# A helical minibinder against a DUF3052 domain-containing protein

The starting design was a 92-residue minibinder that laid its first and third helices against a DUF3052 domain-containing protein from Actinomycetes. All structures and binding outcomes described here were computed predictions, not measurements.

Target sequence: MSSTAGGGSTQTHGDQQEAATPTGGPAERMGLTRGMVVQELGWDQDTDDALRVAIEDAIDADMVDGDHGNVVDAVVLWWREDDGDLVDGLVDALTDLVGGGSIWLLTPKVGRPQSVDAADIAEAAPIAGLAQTTTATVSKDWAATRLVAPKPPA

Starting design: RERRRREREREEEEERDIENLREKIDYYFYYLMTQLKAYEGDEEFRPIYDEFYEVRKEYGEIDKDDKDELRKILYRLQWINVKYERILEKRR

Here is the predicted structure of the unmutated complex.
Amino acid sequence: MSSTAGGGSTQTHGDQQEAATPTGGPAERMGLTRGMVVQELGWDQDTDDALRVAIEDAIDADMVDGDHGNVVDAVVLWWREDDGDLVDGLVDALTDLVGGGSIWLLTPKVGRPQSVDAADIAEAAPIAGLAQTTTATVSKDWAATRLVAPKPPA
Amino acid sequence: RERRRREREREEEEERDIENLREKIDYYFYYLMTQLKAYEGDEEFRPIYDEFYEVRKEYGEIDKDDKDELRKILYRLQWINVKYERILEKRR
């Protein structure tokens, strides 16, 4: 007899309808998986090393830096209020990103030094040509916002 | 033998990168042409329209296999889009 609490004969992991409930590892919640080329921008001493390790474990590779010079599947961008104009940072992050790929914008959470207001992200993303889609709970100190690059229609 | 295989893999990766750049550039030309047409004659958009036209002409002249030239074109188109969007934001 199959479990009724898990939703009869429906899908397995897809039965969880609540995006805010963290059920997989942080890289899984960011949709980062084996075989992806992930670029990391904005690393400094304050970044979340546990998250960085989790991402690299999930993709089974080191993240590439800003000098990679080839197409990437996703970008992880660490951004603090004092890092400058967010639109500039997002345009730079788009350069090597595949069409339809994601920038995961990591900003210090509200209440932390250098936090970035959600309203500022919502304003900058469309100016840079990005669609803000979701957030993910992946770090104690860093908020994660997913911004998606345009993909030409067929 | 192995060196030739690695060279072929690098060439294939470069070709994919170049194709990605061309596709992104083509998207921006299509998108911006469509958007800016509605503002023909609007003085605030004229510098953006003039730069867009200049970039389009330049793209017709560059080597479409030259990744550095493609990245320069893409960068200019991205910034044209930023300027366009900033004007729209102000008018909201």

On binder helix 1, Asp17 and Asn20 met the target loop around Val71, Lys24 hydrogen-bonded to the backbone of target Leu94, Thr95 and Leu97, and Tyr27 rested on target Pro150 and Pro152. On helix 3, Lys67 and Arg71 made polar contacts, while Gln78, Trp79 and Val82 covered a hydrophobic patch comprising target Val87, Val91 and Ile127. Farther along, binder Arg86 paired with target Asp85.

1. Binder arginine 71, which formed a salt bridge with target Asp96, was changed to leucine. The mutant was predicted to bind far more loosely than the starting design, which remained the reference, meaning the best design so far. No reliable binding arrangement emerged, so the cause was uncertain, although leucine may have been ill suited to these polar surroundings.

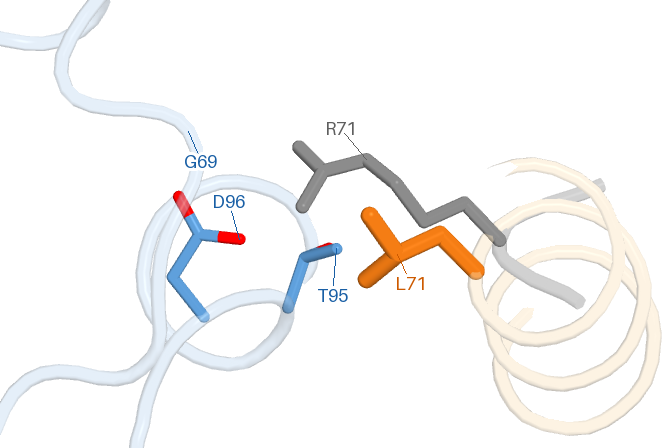
Binder arginine 71 to leucine, with the old side chain in gray, the new one in orange, and target Gly69, Thr95 and Asp96 in blue. Only one of the repeated predictions is pictured each time, with dashes for its possible hydrogen bonds; the text follows the consensus of the predictions, so the two can differ.

2. Binder asparagine 20 was changed to serine and glutamate 85 to asparagine; they had rested against target Val71 and Ile127, respectively. The predicted hold on the target tightened, and this mutant became the reference. Both contacts survived, and binder Asn85 added hydrogen bonds to the backbone of target Pro126 and Ile127. The smaller serine or the removal of negative charge may have helped, but neither change was tested alone.

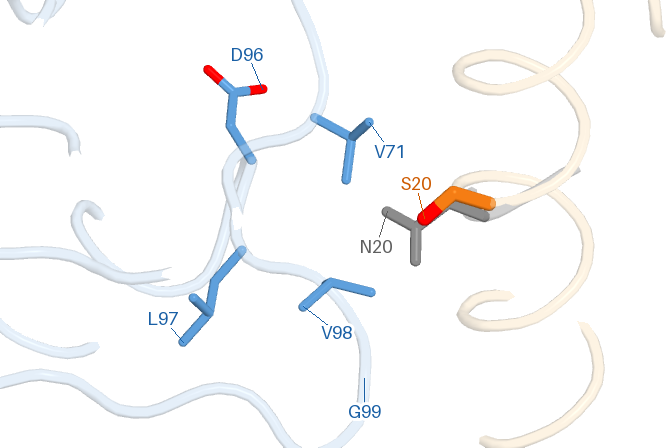
Binder asparagine 20 to serine, near target Val71 and Asp96 through Gly99.

3. Binder tryptophan 79, which lay against target Asp88 and Val91, was changed to glutamate, and leucine 88, which had no persistent contact, to tyrosine. This did essentially nothing to predicted binding, and the reference stood. Binder Glu79 only grazed target Val91, binder Tyr88 found no partner, and binder Val82 lost contact with target Ile127. The contacts did not explain why these losses were tolerated.

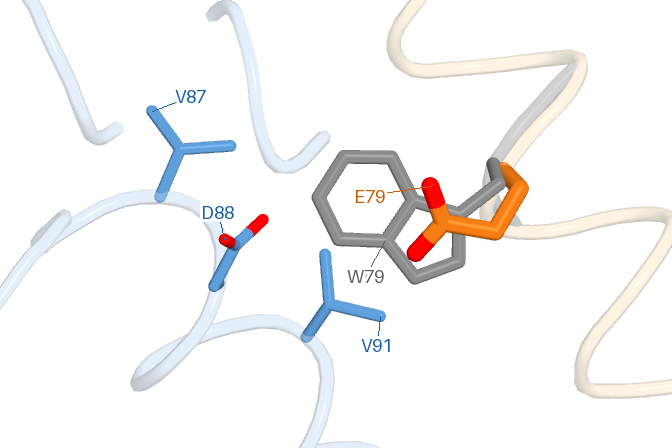
Binder tryptophan 79 to glutamate, near target Val87, Asp88 and Val91.

4. Binder lysine 24, then hydrogen-bonded to the backbone of target Thr95 and Leu97, was changed to asparagine. The change made the design a better predicted binder and was kept. The asparagine lightly brushed target Leu97, Val98, Gly99 and Pro152, while binder Gln78 eased away from target Val91. The contacts offered no clear explanation, though a short, neutral side chain may have been easier to accommodate beside this loop.

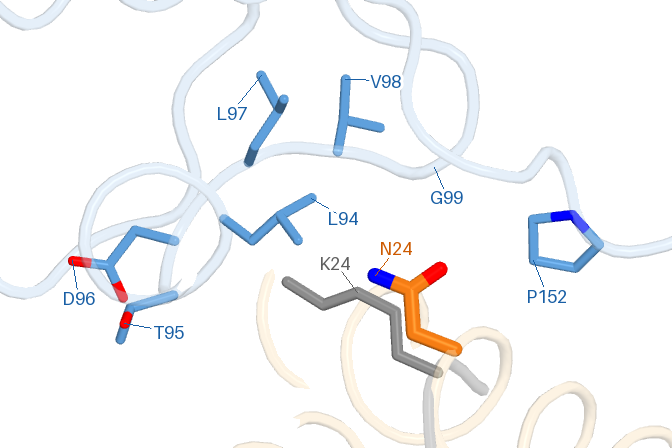
Binder lysine 24 to asparagine, near target Leu94 through Gly99 and Pro152.

5. Binder valine 82, seated against target Val87 and Ile127, was changed to leucine. Predicted binding weakened greatly, and valine was retained. The leucine contacted target Val87 and Val91 but missed Ile127, and binder Tyr75 lost its packing against target Val91. New polar links from binder Arg16, Asn24 and Arg86 did not compensate. Leucine branches farther from the backbone than valine, and that shape may have fitted poorly.

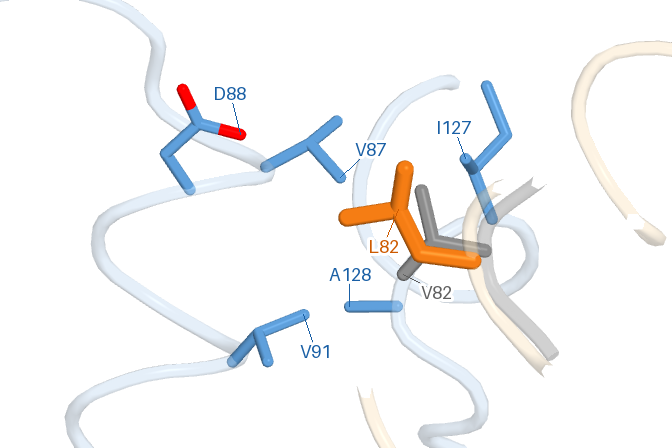
Binder valine 82 to leucine, near target Val87, Val91 and Ile127.

6. Binder asparagine 85 and arginine 86 were each changed to glutamine. Both had leaned on target Ile127, with the asparagine bonded to the backbone of target Pro126 and Ile127 and the arginine paired with target Asp85. For predicted binding the combination was detrimental, and it was dropped. The backbone bonds and salt bridge disappeared, although binder Asn24 gained a bond to target Leu97. The lost charge pair was a plausible cause, but it was not isolated.

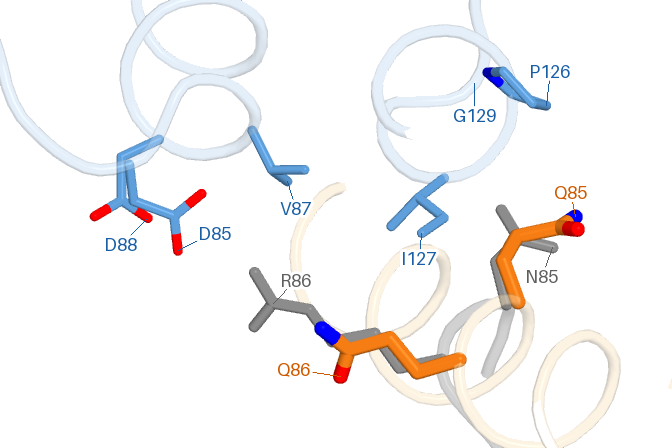
Binder asparagine 85 to glutamine and arginine 86 to glutamine, near target Asp85, Pro126 and Ile127.

7. Binder asparagine 24, which skimmed the target loop around Val98, was changed back to lysine, and asparagine 85, bonded to the backbone of target Pro126 and Ile127, to aspartate. The mutant was predicted to bind far more loosely, and the reference stayed. The complex could not be modelled with confidence. Lysine had already proved less favorable, and aspartate may have added a penalty by placing negative charge near backbone carbonyls.

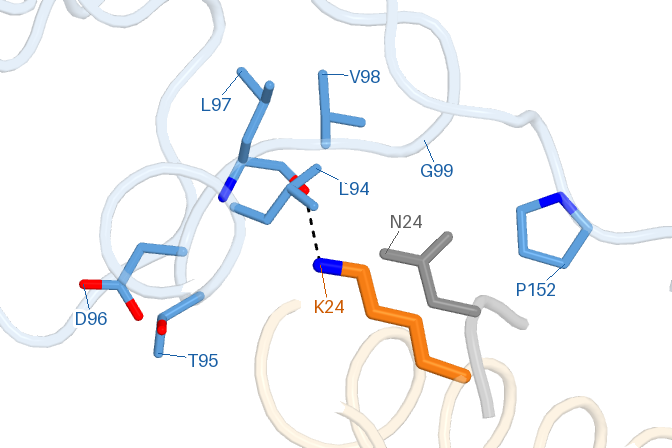
Binder asparagine 24 to lysine, near target Leu94 through Gly99 and Pro152.

8. Binder aspartate 17, which touched target Asn70 and Val71 and bonded to the latter's backbone, was changed to threonine. The computed hold tightened, giving a new reference. Threonine preserved those contacts and added a hydrogen bond to target Asn70. Binder Glu13 now engaged target His68 and Asn70, and binder Arg16 rested on target Val71, suggesting that this stretch of helix had settled more snugly against the loop.

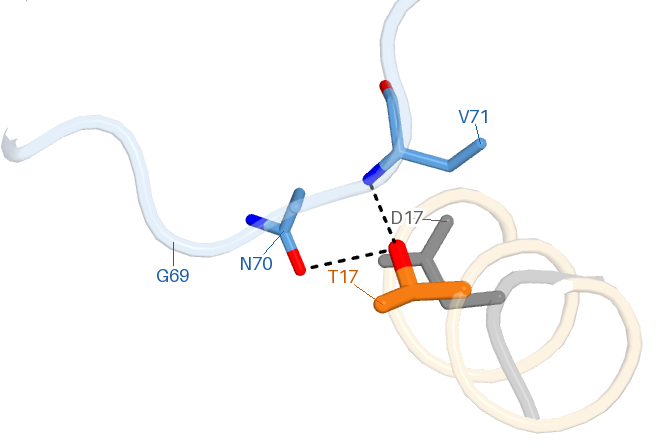
Binder aspartate 17 to threonine, near target Gly69, Asn70 and Val71.

9. Binder glutamate 89, which had no lasting target contact, was changed to leucine. The effect on predicted binding was essentially nil, and glutamate stayed. Leucine reached target Ile127, but this contact was perhaps too peripheral to matter.

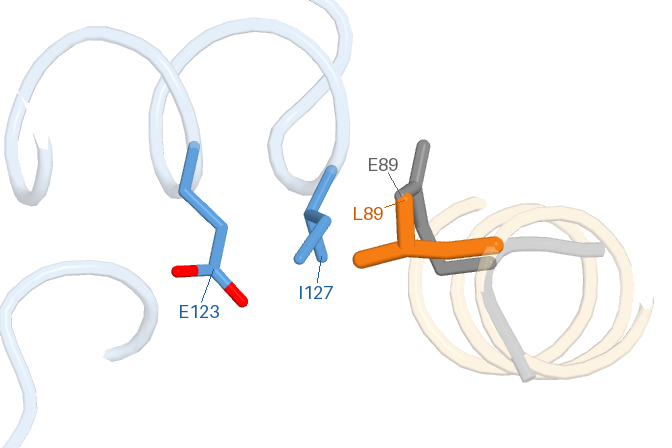
Binder glutamate 89 to leucine, near target Glu123 and Ile127.

10. Binder leucine 74 was changed to histidine and glutamine 78 to leucine. Both had only grazed target Thr95, the glutamine also brushing target Val91 and Leu94. Together the changes made the design a better predicted binder, and both were carried forward. The histidine pressed against target Thr95 and bonded to its backbone, while the new leucine covered target Val91 and Leu94. Each seemed better matched to its surroundings, one polar and one hydrophobic, though their separate contributions were unknown.

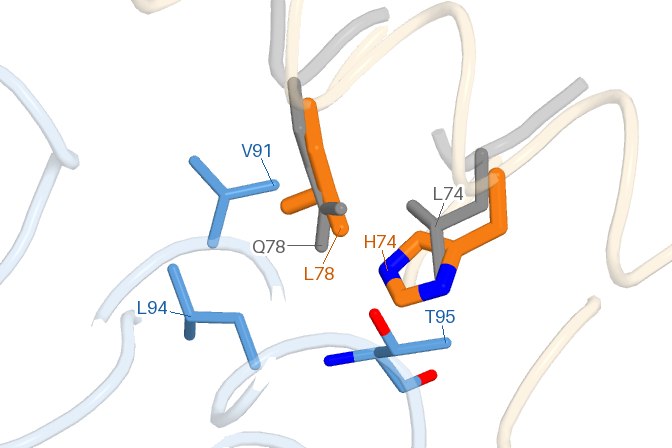
Binder leucine 74 to histidine and glutamine 78 to leucine, near target Val91, Leu94 and Thr95.

11. Binder asparagine 85, still bonded to the backbone of target Pro126 and Ile127, was changed to methionine. Predicted binding held steady, and the reference was retained. Methionine gave up the hydrogen bonds but stayed against target Ile127, implying that nonpolar contact could stand in for them.

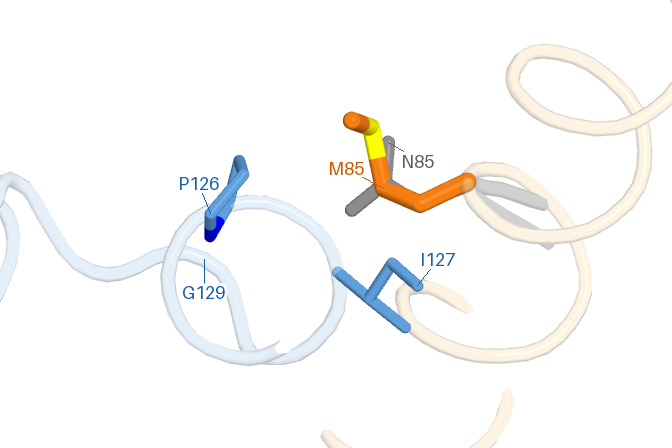
Binder asparagine 85 to methionine, near target Pro126, Ile127 and Gly129.

12. Binder tyrosine 30, which lacked a regular target partner, was changed to glutamate, and tryptophan 79, lying over target Asp88 and Val91, to tyrosine. For predicted binding the pair was neutral, and it was not adopted. The glutamate remained unengaged, while the new tyrosine touched target Val91 and hydrogen-bonded to target Asp88, possibly an even exchange for the larger ring.

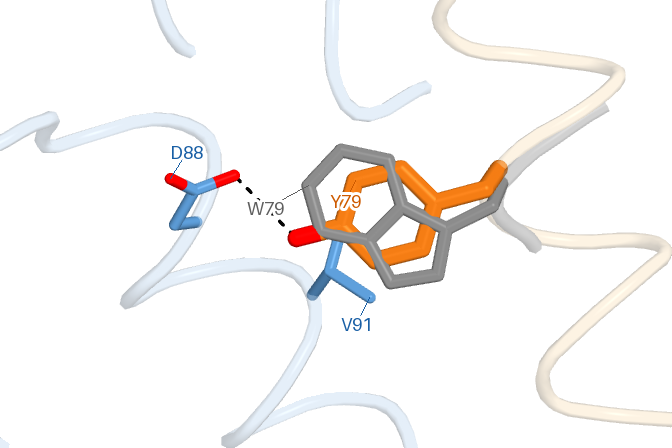
Binder tryptophan 79 to tyrosine, near target Asp88 and Val91.

13. Binder lysine 67, hydrogen-bonded to target Gly69 and Asn70, and valine 82, against target Val87 and Ile127, were each changed to methionine. The mutant was predicted to bind much like the reference, which stood. Binder Met67 merely brushed target Asn70, whereas binder Met82 spanned target Val87, Val91 and Ile127. Binder Arg71 exchanged its salt bridge for a bond to the backbone of target Gly69, and binder Leu78 and Arg86 lost some packing. Flexible, unbranched methionine may have fitted the patch well enough to offset these losses.

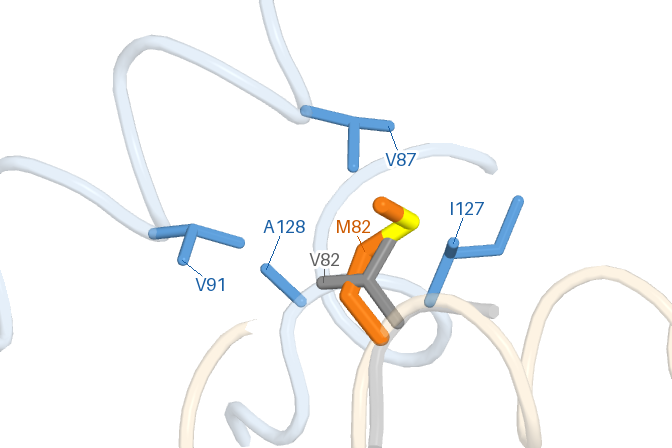
Binder valine 82 to methionine, near target Val87, Val91 and Ile127.

14. Binder tyrosine 75, in faint contact with target Val91 and Thr95, was changed to arginine, and glutamate 89, here near the like-charged target Glu123, to leucine. This did essentially nothing to computed binding, and neither change was kept. The arginine formed a salt bridge with target Asp92 and a hydrogen bond to target Thr95, while the leucine met target Pro126 and Ile127. The cost of stripping water from the charged groups may have cancelled any gain.

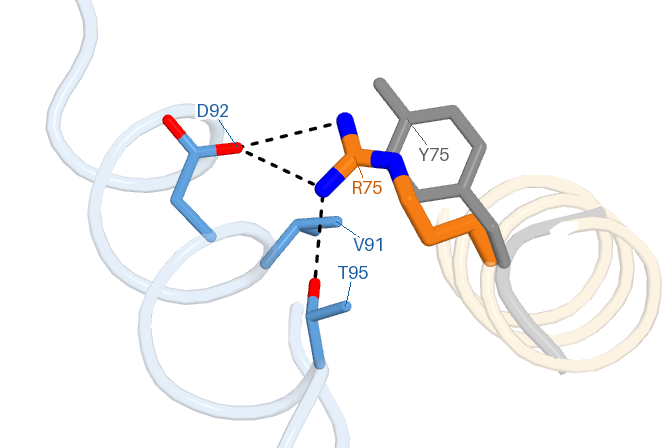
Binder tyrosine 75 to arginine, near target Val91, Asp92 and Thr95.

15. Binder glutamate 43, on helix 2 and without sustained target contact, was changed to proline. The design was predicted to bind no differently, and the reference remained. Proline did not engage the target either, which probably explained the indifference.

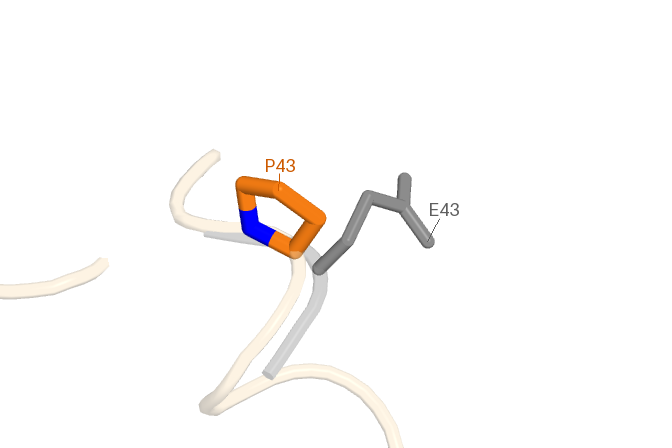
Binder glutamate 43 to proline, with no target residue near enough to be drawn.

The best design overall was mutant 10, predicted to bind far better than the start, with a confidently modelled interface. It carried aspartate 17 to threonine, asparagine 20 to serine, lysine 24 to asparagine, leucine 74 to histidine, glutamine 78 to leucine and glutamate 85 to asparagine.

Final design: RERRRREREREEEEERTIESLRENIDYYFYYLMTQLKAYEGDEEFRPIYDEFYEVRKEYGEIDKDDKDELRKIHYRLLWINVKYNRILEKRR

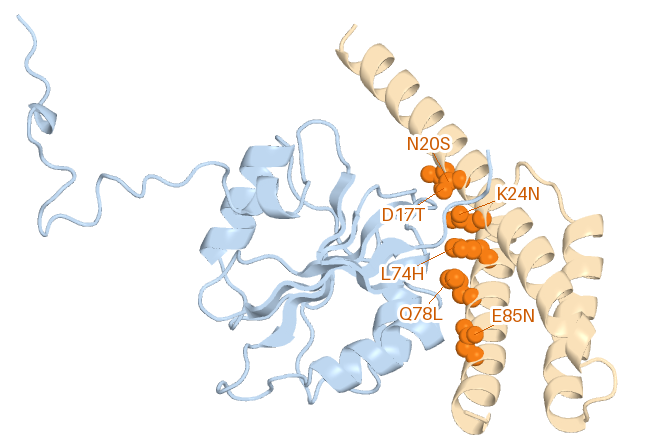
The final complex, with the target in pale blue, the binder in pale orange and side chains that differ from the start as orange spheres.

On binder helix 1, the predictions favored compact, neutral polar side chains facing the target loops: Thr17, Asn24 and, as part of a pair, Ser20. On helix 3, they favored a hydrophobic center of Leu78 and Val82 over target Val87, Val91, Leu94 and Ile127. Around it, they favored binder His74 at the backbone of target Thr95, an uncharged asparagine or methionine at binder position 85, and binder Arg71 and Arg86 facing target aspartates.

Binder positions 75, 79 and 89 tolerated the changes tried, but new contacts there brought no predicted gain. The predictions argued against leucine at binder position 71 or 82 and lysine at 24. On the weaker evidence of paired changes, they also argued against negative charge at binder position 85 and glutamine at both 85 and 86.